Interviewer: What is the target, and where does the binder sit?

Designer: It is a condensation domain-containing protein from Bacillales. The site is a largely helical surface bordered by loops and a strand, and the binder is an 82-residue minibinder. All structures and binding outcomes here are computed predictions, not measurements.

Interviewer: The target sequence is: MVPTLNELIISSHYSLLGSIPNKLRGLTVKLENETLYWKCYFDGEPTEEEKEILNVACTEVIADFPIIKDVKEEYLNYRHPLKMEMLQFWAYLRWEQN

The starting binder, our first template, is: QELVSLVKLIDEAIEKLEDKKKRKFLEEVKEYVEENELDRLPEVSAIKVVNAAVMFAEQENAEEKLPEVKRLIEKQARRAKQ

Here is the predicted structure of the unmutated complex.
């Protein structure tokens, strides 16, 4: 069963509670053709610990929706003020001064 | 909130799988749960763990996903203590 957009957003937000590293600028999500896209923009090189924390959150989202058959995770060094591109929605977006 | 047995839910999932490789993956998850005394979780948390384990077991590189399942279990256990 394909989740609604609201269900995916709620799962993503819940999975990220307590799991936002300081350098995370934004985390954008898309579910398309049974593939979950999980794209994280960091204000500096993400550490292995930061990637693990967010990977666990991604796994929790996967666990909520059995229709997901594949996952594409990205953890990018993409420092402010480079413009981040949204996939389907922002699960997290840091307030930034332009 | 009431706790359920993760081991029991893993066993129920194993019973429904025919593929030996997939069953072995779930057995490894169960062994980790037993060895680390992580069996008692809220039902929602336990269901999430089983769903992730079954989904990863179906992937071609399932063995590489075992650490991800272990981390999910640990996260659920930490949340249960809060």
């Amino acid at each position: 069963m394909v989740p609604t957009l609201n269900e995916l957003i709620i799962s993503s937000h819940y999975s990220l509670l307590g799991s936002i590293p300081n350098k995370l600028r934004g985390l954008t999500v898309k579910l398309e053709n049974e593939t979950l896209y999980w794209k994280c923009y960091f204000d500096g090189e993400p550490t292995e610990e930061e990637k693990e924390i967010l990977n666990v959150a991604c796994t929790e989202v996967i666990a909520d929706f059995p229709i997901i058959k594949d996952v594409k995770e990205e953890y990018l060094n993409y420092r402010h003020p480079l413009k981040m591109e949204m996939l389907q929605f922002w699960a997290y977006l840091r307030w930034e001064q332009n | 909130q009431e706790l359920v047995s993760l081991v029991k839910l893993i066993d129920e999932a194993i019973e429904k799988l025919e593929d030996k490789k997939k069953r072995k993956f779930l057995e490894e998850v169960k062994e980790y749960v037993e060895e680390n005394e992580l069996d008692r979780l809220p039902e929602v948390s336990a269901i999430k763990v089983v769903n992730a384990a079954v989904m990863f077991a179906e992937q071609e590189n399932a063995e590489e996903k075992l650490p991800e399942v272990k981390r999910l279990i640990e996260k659920q256990a930490r949340r249960a203590k809060q």

How does changing the binder's Lys75 to Tyr and Arg79 to Leu affect it?

Designer: This mutant is predicted to underperform the template badly. Both original residues, on helix 4, form salt bridges with target Glu60 and hydrogen bonds to the target backbone, at Ser15 and Tyr14 respectively. The mutant has no reliable placement, plausibly because neither replacement carries a positive charge.

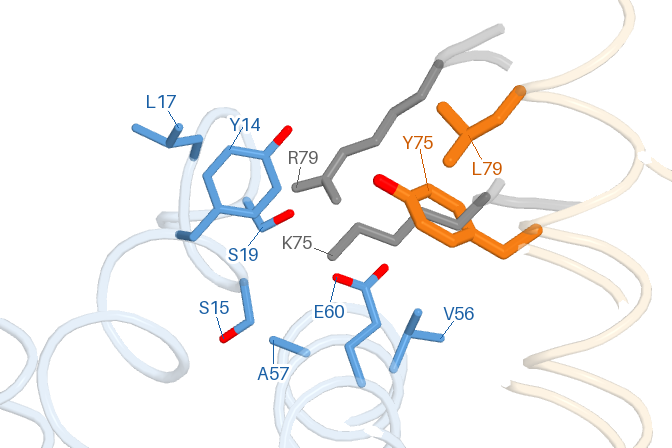
Lys75 to Tyr and Arg79 to Leu, with old side chains gray, new ones orange, and target residues including Tyr14, Ser15 and Glu60 blue. These views use one predicted model apiece and draw its polar contacts as dashes; the description keeps to bonds found in a majority of the models.

Interviewer: Are Pro67 to Gly, Lys75 to Arg and Gln76 to Tyr beneficial together?

Designer: No, they are predicted to be inconsequential, so the template stays. Arg75 keeps lysine's contacts and adds a hydrogen bond to target Ser19. Tyr76 rests against target Glu60 instead of hydrogen bonding, and position 67 makes no lasting contact. Helix 3 gains some packing, perhaps offset by losses that include binder Lys48's salt bridge.

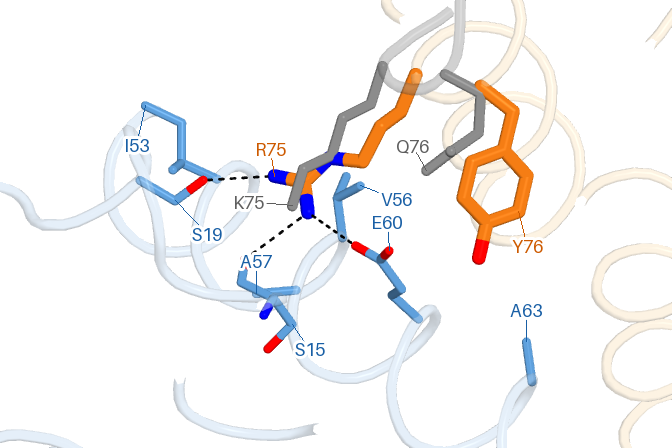
Lys75 to Arg and Gln76 to Tyr, near target Ser15, Ser19 and Glu60.

Interviewer: Would Lys48 to Ala outcompete the template?

Designer: No, it is expected to lose heavily. Lys48, on helix 3, lies against target Glu60 and Ala63 and pairs with the glutamate's charge. With alanine, no convincing complex emerges, suggesting that this long, positive side chain is an anchor.

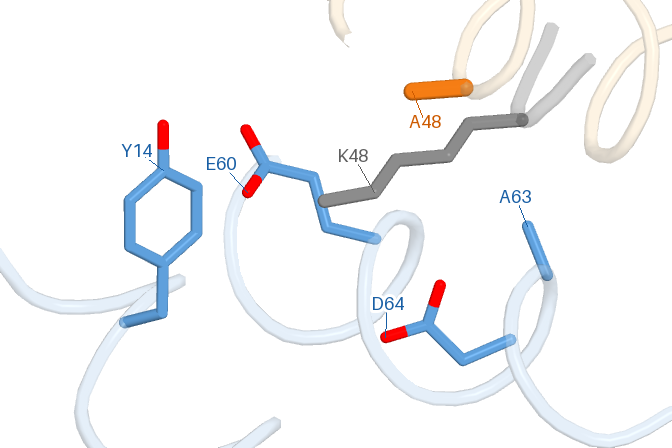
Lys48 to Ala, near target Glu60, Ala63 and Asp64.

Interviewer: Quick check on Ala52 to Val: gain, loss, or wash?

Designer: A predicted gain. Alanine on helix 3 only grazes target Thr59 and Ala63, whereas valine packs against both. Its extra methyl groups probably fill spare room, although binder Asn51 loses its packing on target Ala63. This becomes the template.

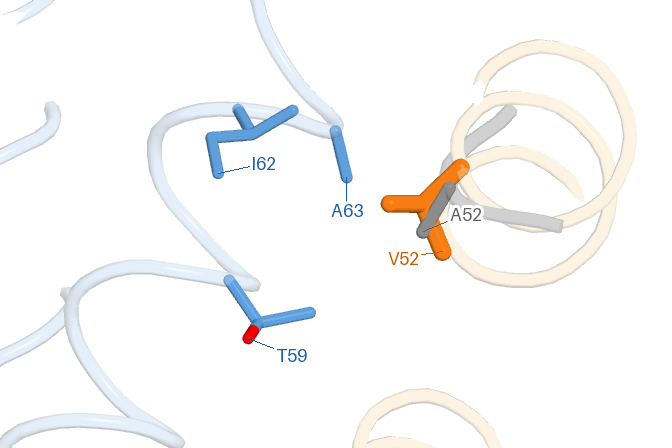
Ala52 to Val, near target Thr59, Ile62 and Ala63.

Interviewer: How does a mutant with Lys48 to Thr, Arg71 to Ala and Leu72 to Gln compare?

Designer: It is modelled as far weaker than the template. Thr48 touches target Glu60 without a salt bridge, and Ala71 gives up arginine's bridge to target Glu52 and most of its packing. Gln72 hydrogen bonds to the backbone of target Val56 but leaves target Thr59. Lost charge pairing and packing could both contribute.

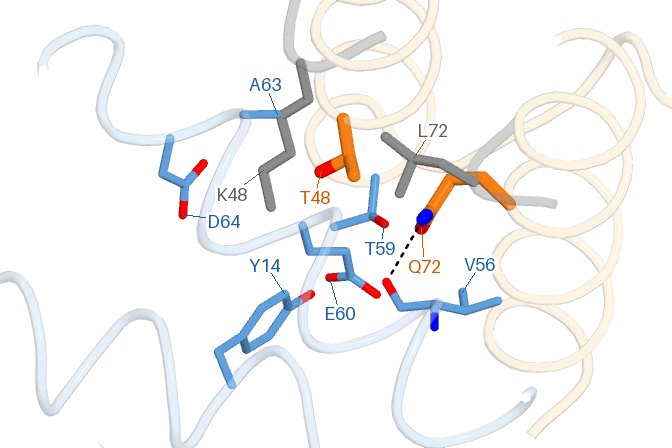
Leu72 to Gln and Lys48 to Thr, near target Val56, Thr59 and Glu60.

Interviewer: Do Lys48 to Leu, Phe56 to Leu and Arg79 to Leu help engage the target?

Designer: No, they are predicted to be severely detrimental, leaving no dependable binding position. In the template, Phe56 contacts target Thr59, while Lys48 and Arg79 bridge to target Glu60. Leucine cannot supply that charge, a likely reason for the decline.

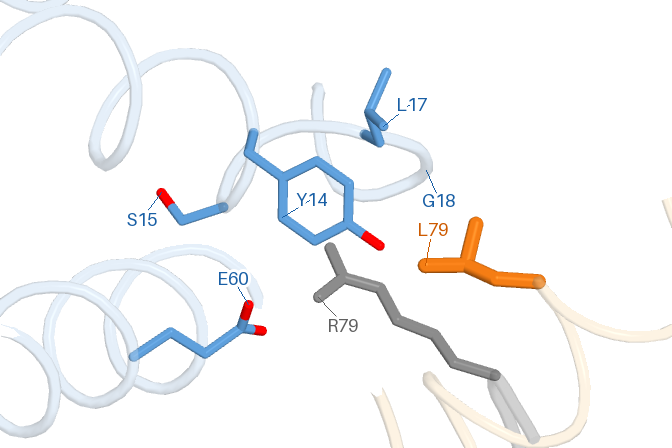
Arg79 to Leu, near target Tyr14, Leu17 and Glu60.

Interviewer: Would Glu68 to Gln outcompete the template?

Designer: Plausibly not; the predictions look evenly matched. This helix 4 residue shifts from target Asn55 to a hydrogen bond with target Thr59, while binder Phe56 loses contact with that threonine. The exchange seems to cancel out, and Glu68 stays.

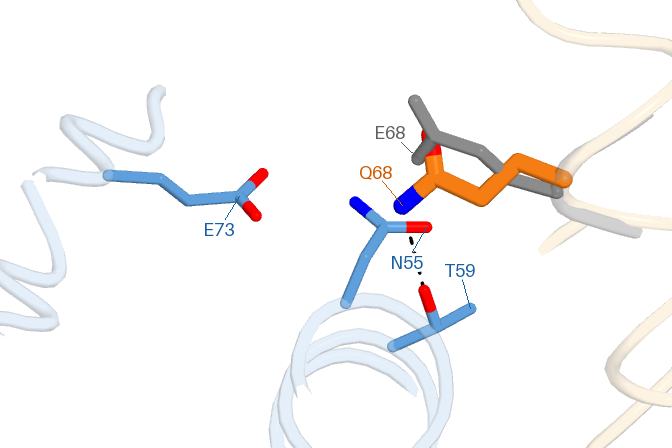
Glu68 to Gln, near target Asn55, Thr59 and Glu73.

Interviewer: Lys48 to Arg with Arg79 to Leu: gain, loss, or wash?

Designer: A computed loss. Arg48 bridges to target Glu60 and Asp64, but Leu79 abandons target Tyr14 and Glu60 for target Leu17. New hydrogen bonds appear nearby, while binder Met55, Arg71 and Leu72 each lose some packing. The added polar contacts apparently cannot compensate.

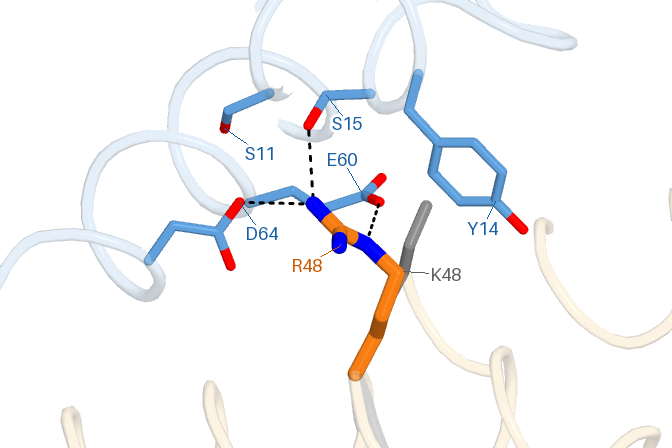
Lys48 to Arg, with the old binder overlaid on the new pose, near target Ser15, Glu60 and Asp64.

Interviewer: Evaluate Arg79 to Met alone.

Designer: It is expected to underperform the template. Methionine reaches target Leu17 but forfeits the backbone hydrogen bond to target Tyr14 and the bridge to target Glu60. Binder Lys48 loses its salt bridge too. A long side chain without arginine's charged tip seems insufficient.

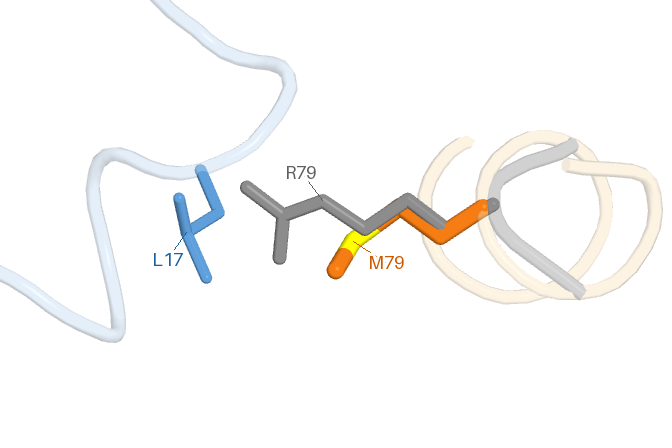
Arg79 to Met, with the old binder overlaid on the new pose, near target Leu17.

Interviewer: Can Met55 to Ile with Gln59 to Met be regarded as beneficial?

Designer: Yes, the predicted benefit is large, and this becomes the template. Ile55, on helix 3, keeps methionine's contacts with target Ile62 and Pro66. In the following loop, Gln59 only brushes target Lys69, whereas Met59 lies against target Asp70. Binder Asn51 also regains its packing. The less flexible isoleucine may suit this nonpolar patch, but either mutation could drive the gain.

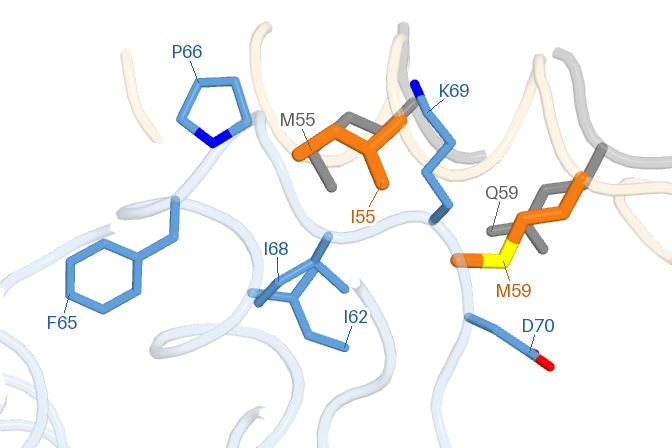
Met55 to Ile and Gln59 to Met, near target Ile62, Pro66 and Asp70.

Interviewer: Would Glu68 to Gln outcompete this newer template?

Designer: No, it is predicted to lose. Glutamine keeps contact with target Asn55, hydrogen bonds to target Thr59 and removes a negative charge near target Glu73. That sounds favorable, so the contacts do not explain the result. A mutation that is neutral on one template can cost something on another.

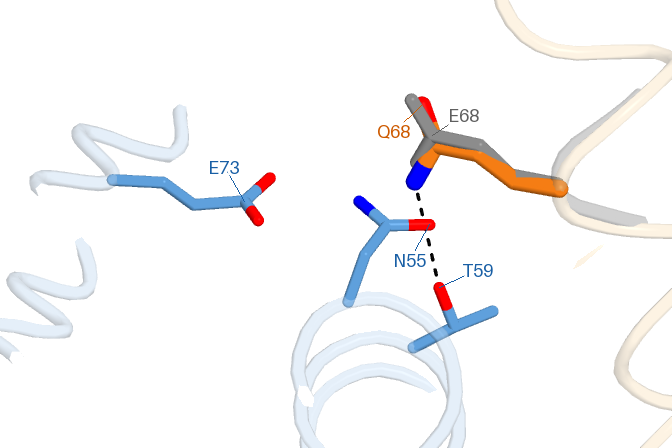
Glu68 to Gln, beside target Asn55, Thr59 and Glu73.

Interviewer: Leu3 to Met, Glu37 to Asn and Gln76 to Leu: gain, loss, or wash?

Designer: A modelled gain, and all three carry forward. Positions 3 and 37, in a strand and a loop, have no persistent target contact before or after. Leu76 gives up a hydrogen bond to target Glu60 and scarcely reaches it. These contacts leave the improvement unexplained.

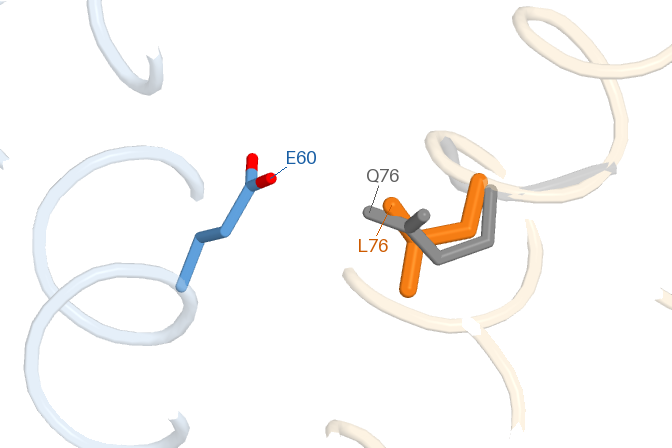
Gln76 to Leu, near target Glu60.

Interviewer: How does Ile55 to Phe compare with the template?

Designer: Its predicted performance is far worse. The ring keeps target Ile62 but trades target Pro66 for Ile68, Lys69 and Asp70. Binder Phe56 loses target Ile62, and binder Met59 loses target Asp70, so the extra bulk may displace its neighbors.

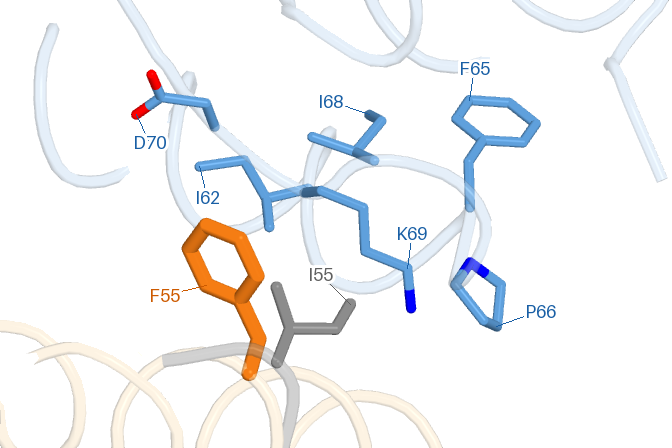
Ile55 to Phe, near target Ile62, Pro66, Ile68 and Asp70.

Interviewer: Is Asn51 to Glu with Arg79 to Tyr beneficial?

Designer: No, it is computed to be highly detrimental. Asn51, on helix 3, hydrogen bonds to the backbone of target Ala63; glutamate lacks the amide donor and hardly makes contact. Tyr79 bonds to the backbone of target Leu17 but loses target Tyr14 and Glu60. Both mutations may hurt.

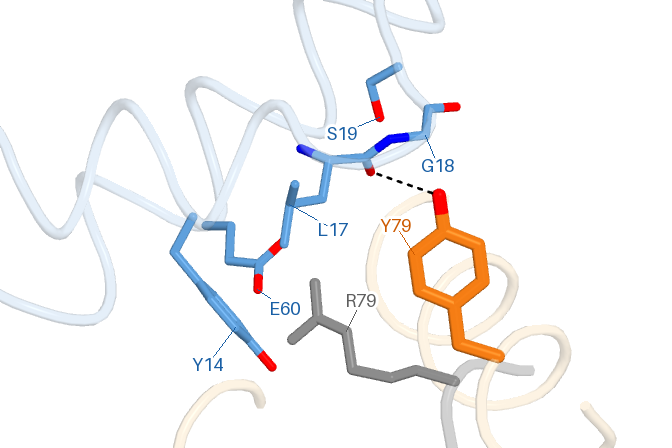
Arg79 to Tyr, near target Tyr14, Leu17 and Glu60.

Interviewer: Would Lys48 to Arg with Arg79 to Val outcompete the template?

Designer: No, it is expected to lose by a wide margin. Arg48 preserves the bridges to target Glu60 and Asp64, while Val79 makes no sustained contact. That points toward losing Arg79 as the cause, though Arg48 is never assessed alone.

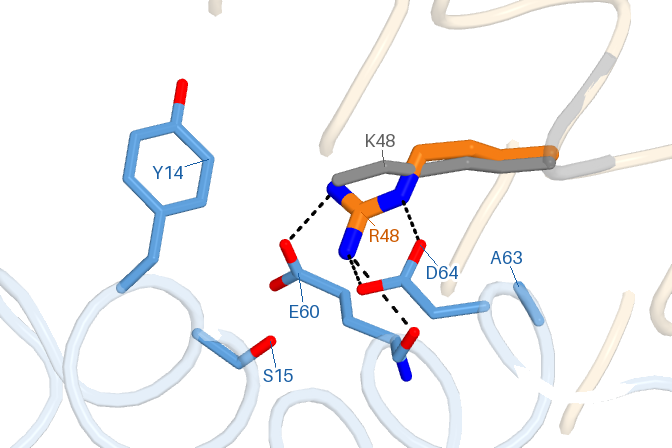
Lys48 to Arg, near target Glu60, Ala63 and Asp64.

Interviewer: Ile55 to Asn, Leu72 to Phe and Arg79 to Gly: gain, loss, or wash?

Designer: A large predicted loss. Polar Asn55 only skims target Ile62 and Pro66, Gly79 loses arginine's contacts, and binder Lys75 loses its bonds to target Ser15 and Glu60. Phe72 keeps leucine's contacts and adds target Ala63, but its own effect cannot be separated.

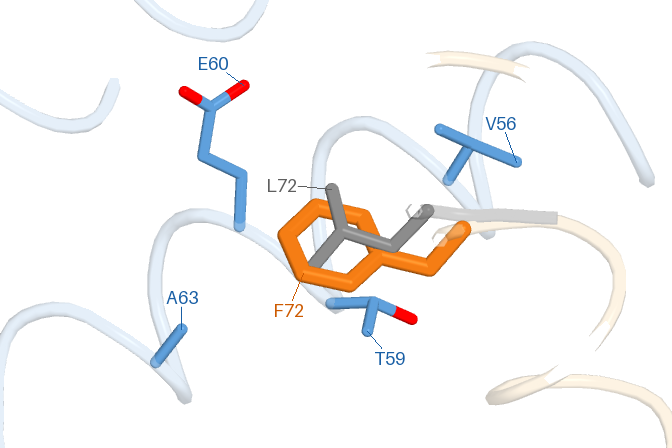
Leu72 to Phe, near target Thr59, Glu60 and Ala63.

Interviewer: Which design is best overall?

Designer: The one combining Leu3 to Met, Glu37 to Asn, Ala52 to Val, Met55 to Ile, Gln59 to Met and Gln76 to Leu. It is predicted to bind far better than the start, with a confidently modelled interface.

Its sequence is: QEMVSLVKLIDEAIEKLEDKKKRKFLEEVKEYVEENNLDRLPEVSAIKVVNVAVIFAEMENAEEKLPEVKRLIEKLARRAKQ

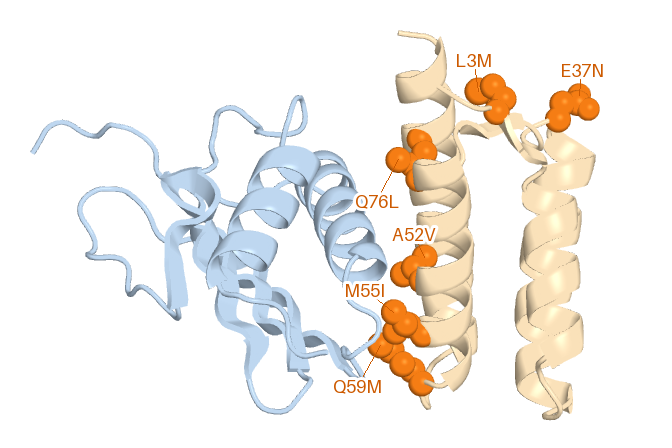
The whole final complex, with the target pale blue, the binder pale orange and side chains that differ from the start as orange spheres.

Interviewer: What does this target want from a binder?

Designer: The predictions favor long, positive side chains around target Glu60, supplied by binder Lys48, Lys75 and Arg79. Single mutations support Lys48 and Arg79 directly, while position 75 appears to tolerate arginine. Binder Asn51 adds a hydrogen bond to the target backbone.

They also favor compact nonpolar packing along target Thr59, Ile62, Ala63 and Pro66. Binder Val52 helps by itself, Ile55 and Met59 help as a pair, and Phe56, Arg71 and Leu72 extend the contact surface.

In the binder, they argue against stripping those positive charges, putting a bulky ring at position 55, or swapping Glu68 for glutamine. A polar residue at 55 or an acid at 51 also looks unfavorable, though each appears only alongside other mutations.